Minibinder design against GSK3B-interacting protein

The target was GSK3B-interacting protein from Cecidomyiini.

Target sequence: MSAIQNPNNGCDAINWPDEANAVINDIKSHVRQLFISTILPPTDLDIYLNCETLESKKCTIRLSNDGFQIVSNSFDKIEDLNGYPYETPYALLNELSPAYINSFGNELTNALFNLQRNEE

Starting binder: SHSPEAQAEIEKIMLEVLALVKEERYDEAIELMAYIVEEFYGMSPRHGEINARVTVKNIAAVVEAERAAQ

A model of the two together, with the target as the first chain:
């Protein structure tokens, strides 16, 4: 048996907590709270995040290979909402949080003018 | 978070958006900004348009404020 090809080392070990923490680090400044649920345990297939938007709107988000799906309008709960998964956390927040749209736009604007000053 | 290569591409295109805004070519700036958020942030065309209009409006306000201060 050839062990020469080892392409799957690490691929079978999707670490959903690590994926969730990367998402949190990317967008936590644009929400009031975003953290891994301690009530809804992760599995090999998914992990749950609790999100409170800048508008104080709460939800539980399922993160999986299907993307980001709102599963309830409160923390730490799964309800039958029939929501379609979003491909990215940005897409999800754009639908839920008008204040996120302004916060994201401000971040891009500030980054642009910081970049311009460094290039001038 | 983006790879260094993707981040460099975003920054290059953002500078092009700024140039268009300074030339008051707002529709072109919005189209290019929508491309950024759709391509690199996975936004739908609808959300991309909304975000692009907000961001270009903010950029234009800074450009105008800087011109008024000179």
């Amino acid at each position: 048996m050839s062990a020469i090809q080892n392409p799957n080392n690490g691929c079978d070990a999707i670490n959903w907590p690590d994926e969730a923490n990367a998402v949190i680090n990317d967008i936590k400044s644009h929400v009031r709270q975003l953290f891994i649920s301690t009530i809804l345990p992760p599995t090999d297939l998914d992990i749950y995040l609790n999100c409170e938007t800048l508008e104080s709107k709460k939800c539980t988000i399922r993160l999986s290979n299907d993307g980001f799906q709102i599963v309830s309008n409160s923390f730490d709960k799964i309800e039958d909402l029939n929501g379609y998964p979003y491909e990215t956390p940005y897409a999800l927040l754009n639908e839920l949080s008008p204040a996120y749209i302004n916060s994201f736009g401000n971040e891009l604007t500030n980054a642009l003018f910081n970049l311009q000053r460094n290039e001038e | 978070s983006h790879s260094p290569e993707a981040q460099a591409e975003i920054e290059k295109i953002m500078l092009e958006v700024l140039a268009l805004v300074k030339e008051e070519r707002y529709d072109e700036a919005i189209e290019l900004m929508a491309y950024i958020v759709e391509e690199f942030y996975g936004m739908s065309p609808r959300h991309g348009e909304i975000n692009a209009r907000v961001t270009v409006k903010n950029i234009a306000a800074v450009v105008e404020a800087e011109r008024a201060a000179q």

All structures and binding effects described here were computed, and none was measured experimentally.

Step 1. For the L15W, H47N, V62G variant, predicted affinity declined from that of the starting binder, the first incumbent. In binder helix 1, Trp15 extended the old leucine's contact with target Leu115 to Gln116 and Glu119. In helix 3, however, Asn47 lost histidine's hydrogen bond to target Glu95, and Gly62 gave up most of valine's packing on target Phe113. These losses may have outweighed the gain.

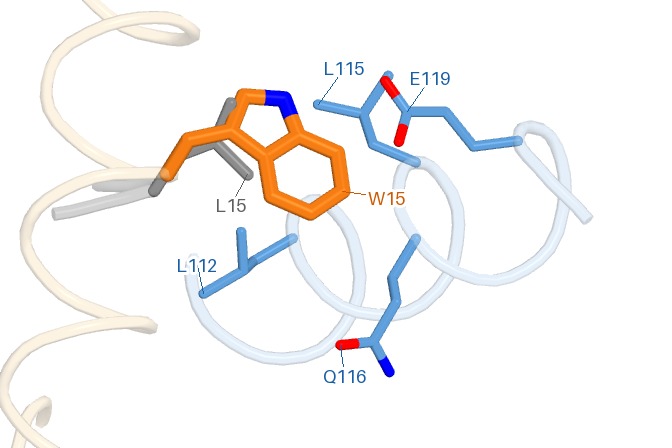
L15W beside target Leu112, Leu115, Gln116 and Glu119, with the old side chain gray, the new one orange and target residues blue. Only one of the repeated predictions is pictured each time, with dashes for its possible hydrogen bonds; the description keeps to bonds found in a majority of the models.

Step 2. Adding M14F to the binder was expected to weaken binding. Met14, in helix 1, had lain against target Leu108 and Leu112, whereas the more rigid phenylalanine kept only Leu112. The starting binder remained the incumbent.

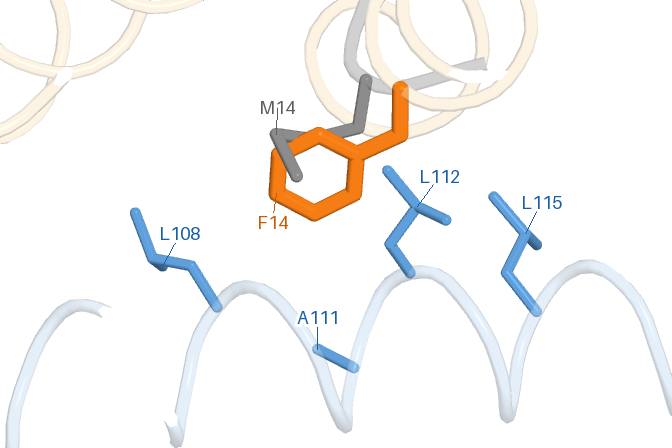
M14F with target Leu108, Ala111, Leu112 and Leu115.

Step 3. In the M14F, K22R, V37I variant, predicted recognition of the target improved, making it the new incumbent. Phe14 again lacked the contact with target Leu108, but Ile37 in binder helix 2 now reached that residue as well as Phe104. Arg22 hydrogen-bonded to target Gln116, which lysine had only grazed. Since M14F alone had fared worse, its companions probably compensated, though their shares were not separated.

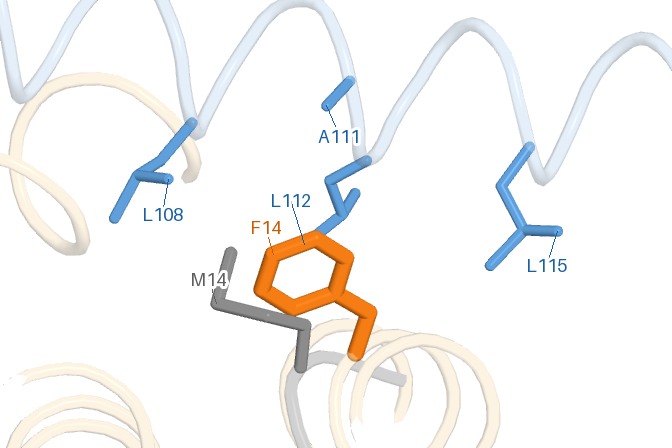
M14F, one of this step's mutations, near target Leu108, Ala111, Leu112 and Leu115.

Step 4. For the V17I variant, computed affinity fell, and the mutation was not kept. The extra carbon turned a marginal contact between helix 1 and target Leu112 into proper packing, while binder His47 lost touch with target Ala91. The contacts did not clearly explain the decline.

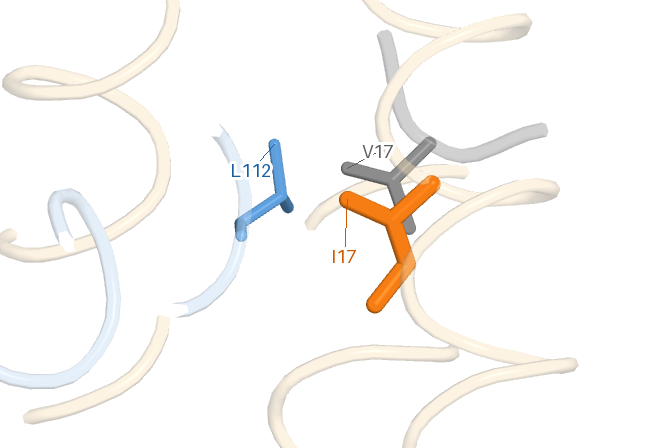
V17I next to target Leu112.

Step 5. Introducing N51L was predicted to make binding far weaker. Asn51, in binder helix 3, had hydrogen-bonded to target Asn94 and rested against Phe104. The variant yielded no reliable model of the complex, but leucine's side chain cannot form that bond and may have left Asn94 short of a polar partner.

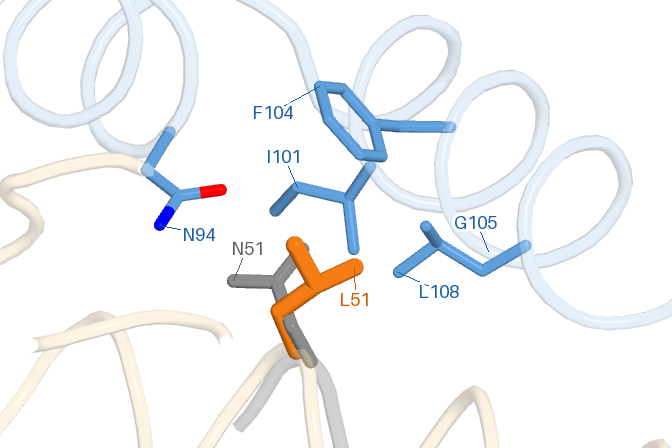
N51L among target Asn94, Ile101, Phe104, Gly105 and Leu108.

Step 6. In the A19P, V62I, E66Q variant, modelled recognition was about equal to the incumbent's, which stayed in place. Ile62 covered target Phe113 as valine had, position 66 remained peripheral, and neither residue at 19 engaged the target consistently. Small gains elsewhere may have offset losses such as binder Arg22's bond to target Gln116.

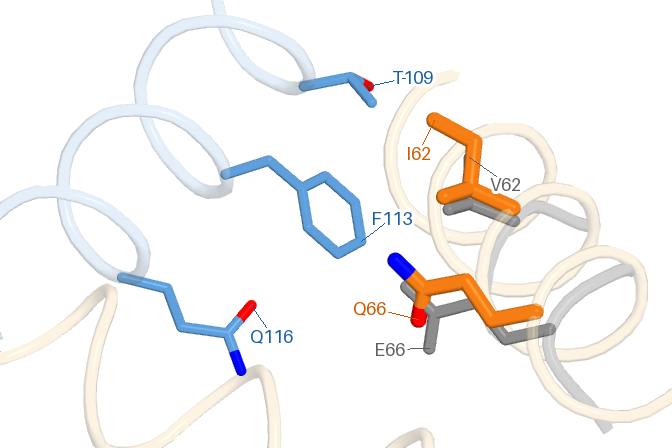
V62I and E66Q with target Thr109, Phe113 and Gln116.

Step 7. For the R46F, V54T, E66D variant, predicted affinity dropped. All three sites lay in binder helix 3. Phe46 lost arginine's salt bridge to target Glu95, and Asp66 no longer reached the target steadily. Thr54 added a contact with target Asn102 but brought a hydroxyl near hydrophobic Ile101, possibly a poor match. No single cause was isolated.

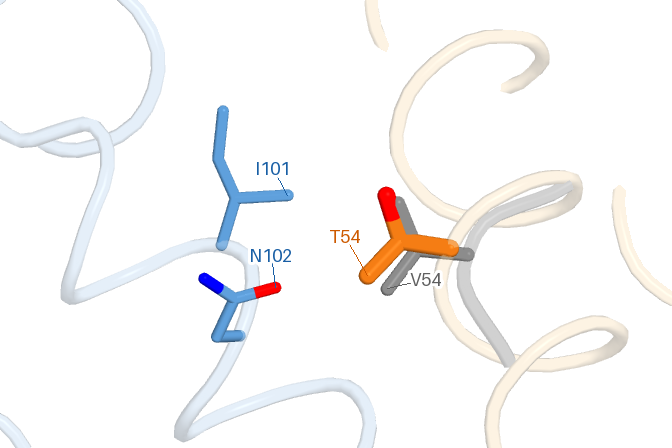
V54T beside target Ile101 and Asn102.

Step 8. Adding L18A, N51S and N58Y was expected to weaken binding greatly. Leu18, in binder helix 1, had spanned target Leu112, Phe113 and Gln116, but alanine reached only Leu112. Ser51 kept the bond to target Asn94 without the packing on Phe104. Tyr58 spread over target Asn102, Gly105, Asn106 and Thr109 but lost the hydrogen bond to Asn106. Its broader footprint apparently could not make up for these losses.

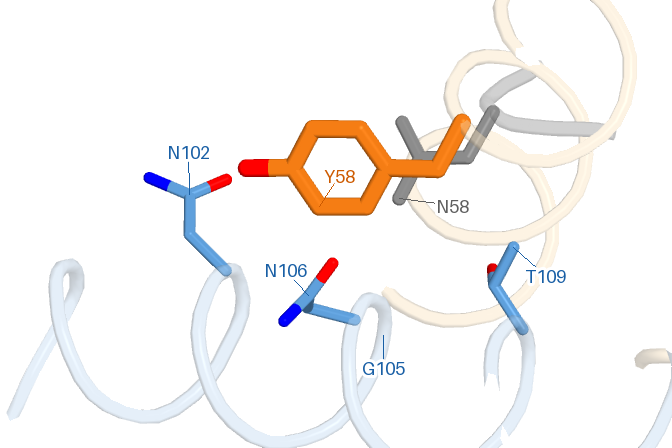
N58Y with target Asn102, Gly105, Asn106 and Thr109.

Step 9. In the E11Q, F14I, V63P variant, predicted recognition was far poorer than the incumbent's, and no dependable binding arrangement emerged. Binder Glu11 and Phe14 had rested on target Leu115 and Leu112, respectively. Val63 had hardly met the target, but proline there may have disrupted helix 3, since it cannot donate a backbone hydrogen bond.

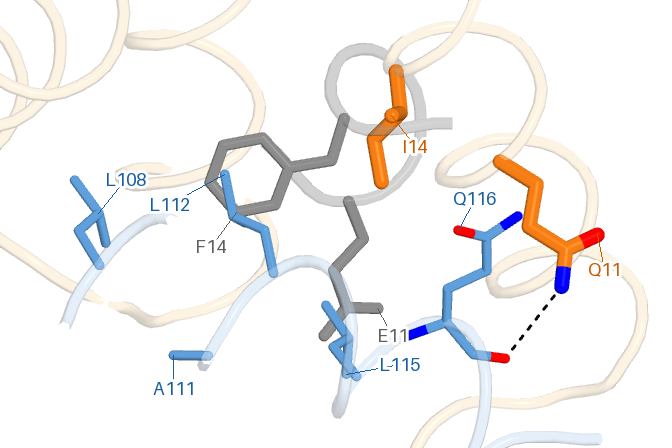
F14I and E11Q near target Leu108, Ala111, Leu112, Leu115 and Gln116.

Step 10. For the H47Q variant, computed affinity rose sharply, and it became the incumbent. Glutamine kept histidine's hydrogen bond to target Glu95, packed against Ala91, Asn94 and Glu95, and added a bond to the Ala91 backbone. Binder Tyr41 also regained a backbone hydrogen bond with target Thr88 and contact with Tyr90. The flexible amide seemed to have the reach and geometry to serve two polar partners.

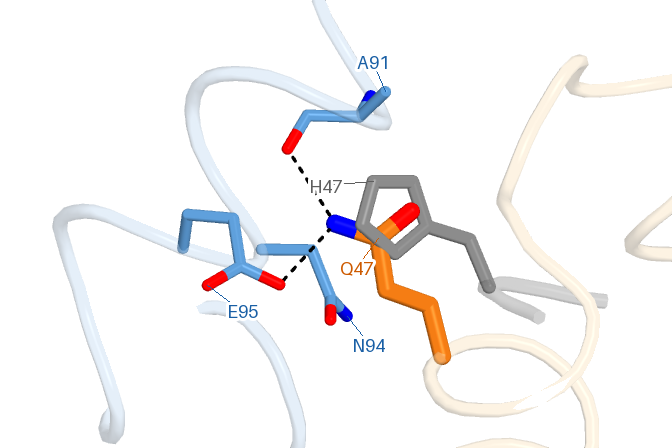
H47Q with target Ala91, Asn94 and Glu95.

Step 11. Introducing S1L, L18W and R46N was predicted to make binding much weaker. Leu1 lost the binder N terminus's backbone hydrogen bond with target Asp26. Bulky Trp18 bonded to the backbone of target Leu112 but left Phe113, and binder Arg22 lost its bond to target Gln116. Neither Asn46 nor binder Gln47 held target Glu95, so the damage may have been spread across the interface.

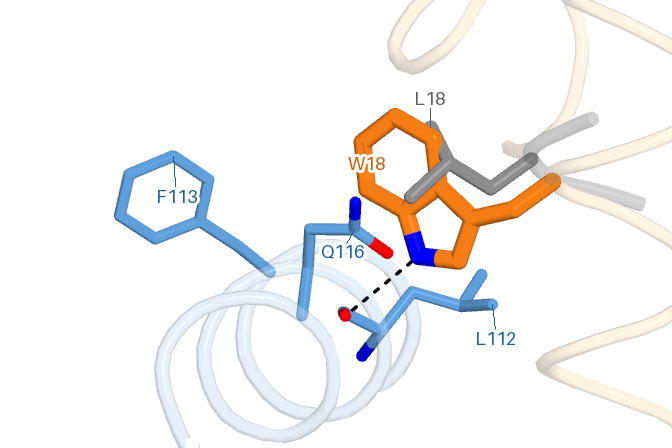
L18W beside target Leu112, Phe113 and Gln116.

Step 12. In the R22E, Q47N, I50L variant, modelled recognition fell below the incumbent's. Glu22 lost the hydrogen bond to target Gln116, and Leu50 lost isoleucine's contact with target Ile101. Asn47 bonded to target Asn94 and Glu95 but, being one carbon shorter than glutamine, missed Ala91. Any of these could have contributed.

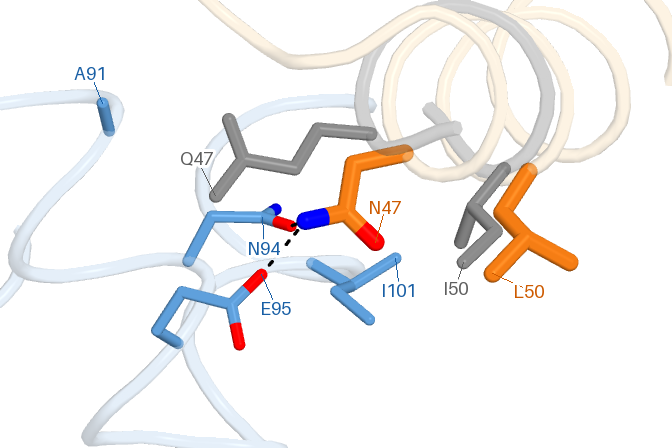
Q47N and I50L with target Ala91, Asn94, Glu95 and Ile101.

Step 13. For the S1V, L18F, M33K variant, predicted affinity declined steeply, and the binder could not be placed with confidence. A rigid ring may have fitted poorly where binder Leu18 had met target Leu112 and Phe113. Lys33, in helix 2, also put a charge where methionine had skimmed hydrophobic target Leu108. The part played by Val1 was unclear.

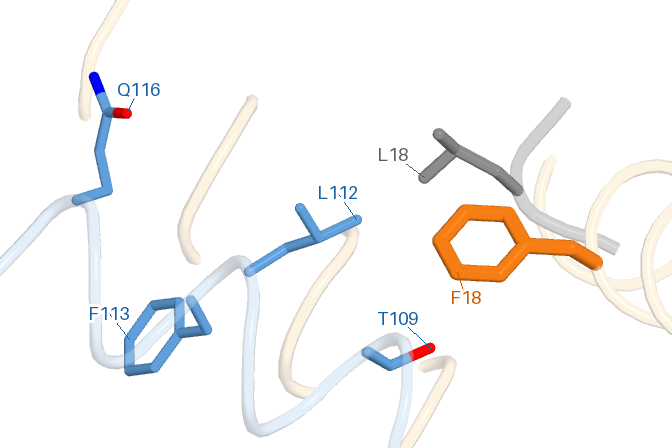
L18F among target Thr109, Leu112, Phe113 and Gln116.

Step 14. Adding E11K, L18E and N58S was expected to loosen binding. Lys11 gained a salt bridge to target Glu119, Glu18 bonded to target Gln116, and Ser58 bonded to target Thr109 instead of Asn106. However, position 18 lost target Phe113 and set a carboxylate against Leu112, while binder Arg22 lost its bond to Gln116. The new polar pairs probably did not repay these costs.

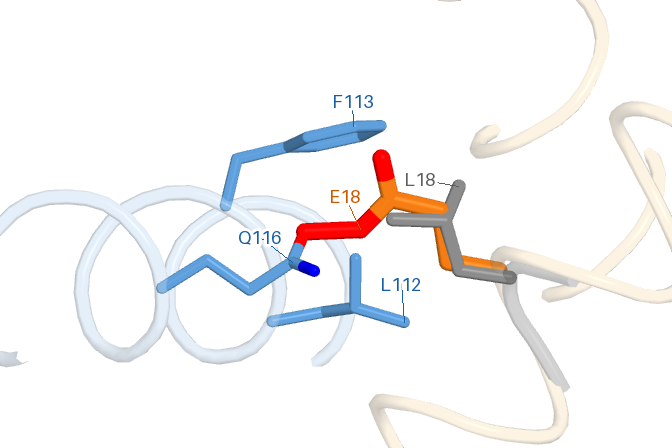
L18E with target Leu112, Phe113 and Gln116.

Step 15. In the V17I, A19P, I50Q variant, predicted recognition surpassed the incumbent's, and all three mutations were carried forward. Gln50, in helix 3, kept the packing on target Ile101 and added a hydrogen bond to Asn94. Ile17 settled against target Leu112, and Pro19 made no lasting contact. V17I had lost on its own and A19P had appeared in a neutral step, so I50Q was a plausible but untested source of the gain.

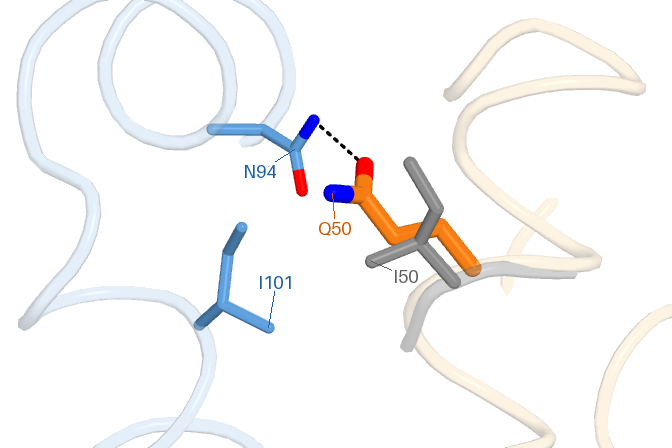
I50Q beside target Asn94 and Ile101.

Step 16. For the I17V, R22K, Q47Y variant, computed affinity fell sharply. Val17 still met target Leu112, but Lys22 lost the bond to target Gln116. Tyr47 held target Glu95 yet lost both the packing and the backbone bond at Ala91, and binder Tyr41 lost its bond with target Thr88. This largely undid the gains of step 10, again suggesting that Ala91 mattered.

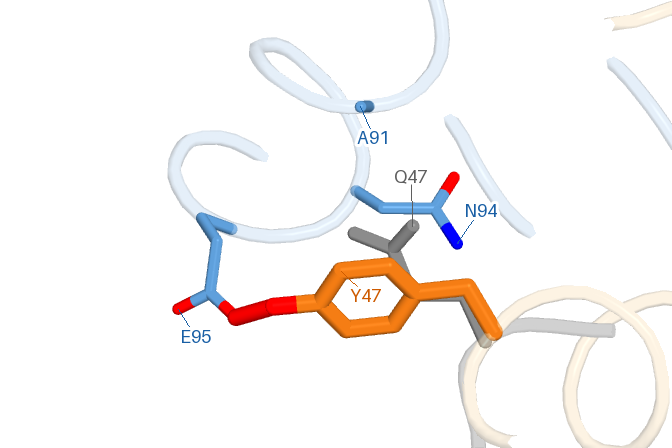
Q47Y with target Ala91, Asn94 and Glu95.

Step 17. Introducing G42S, N51L and V54Y was predicted to make binding far weaker. Ser42, in the loop after binder helix 2, scarcely touched the target, like the glycine before it. Tyr54 gained a hydrogen bond to target Asn102 and contact with Gly105. Leu51 stayed on target Phe104 but lost the bond to Asn94, a likely contributor given step 5.

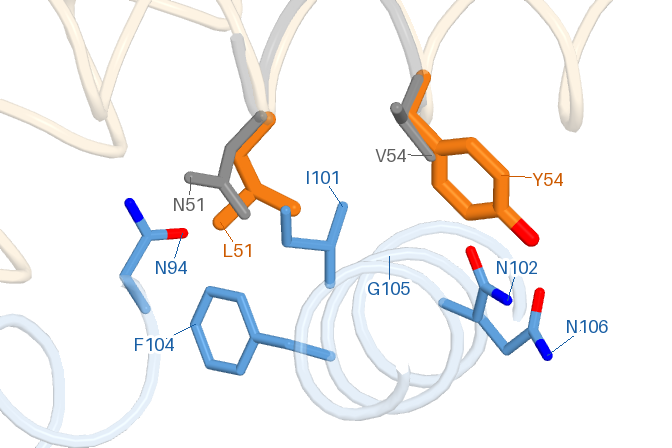
V54Y and N51L near target Asn94, Ile101, Asn102, Phe104, Gly105 and Asn106.

Step 18. In the R46A variant, modelled recognition roughly matched the incumbent's, which was retained. Alanine removed the salt bridge to target Glu95 with little effect, perhaps because binder Gln47 still engaged that residue. The declines in steps 7 and 11 therefore probably had other causes than the missing bridge alone.

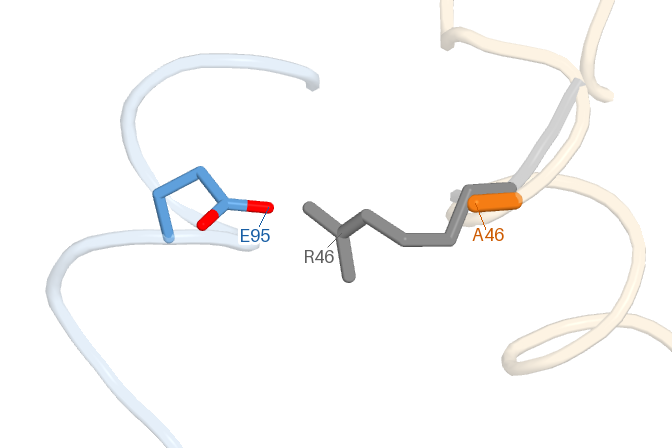
R46A beside target Glu95.

The best design was that of step 15, carrying M14F, V17I, A19P, K22R, V37I, H47Q and I50Q. It was predicted to bind far better than the starting binder, with a confidently modelled interface.

Final binder: SHSPEAQAEIEKIFLEILPLVREERYDEAIELMAYIIEEFYGMSPRQGEQNARVTVKNIAAVVEAERAAQ

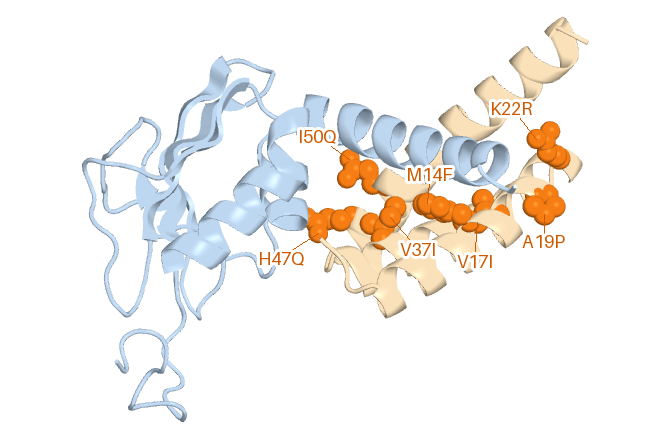
The final complex, with the target pale blue, the binder pale orange and side chains that differ from the start as orange spheres.

Overall, the predictions favored hydrophobic cover for the target helix bearing Phe104, Leu108, Leu112, Phe113 and Leu115. Binder Phe14, Leu15, Ile17, Leu18, Ile37, Tyr41, Met43, Ile59 and Val62 supplied much of it, although Phe14 and Ile17 were favored only in combination. Leucine appeared to suit position 18, where smaller, aromatic and charged replacements all fared worse, always alongside other mutations.

Around target Ala91, Asn94 and Glu95, the predictions favored amides of the right length: binder Gln47 and Asn51 most clearly, and probably Gln50. Binder Arg22 and Asn58 added hydrogen bonds to target Gln116 and Asn106, whereas the Arg46 salt bridge seemed dispensable. The models argued against leucine at 51, shorter or aromatic residues at 47 and, less certainly, proline at 63 or any new contact gained at the expense of packing on target Phe113.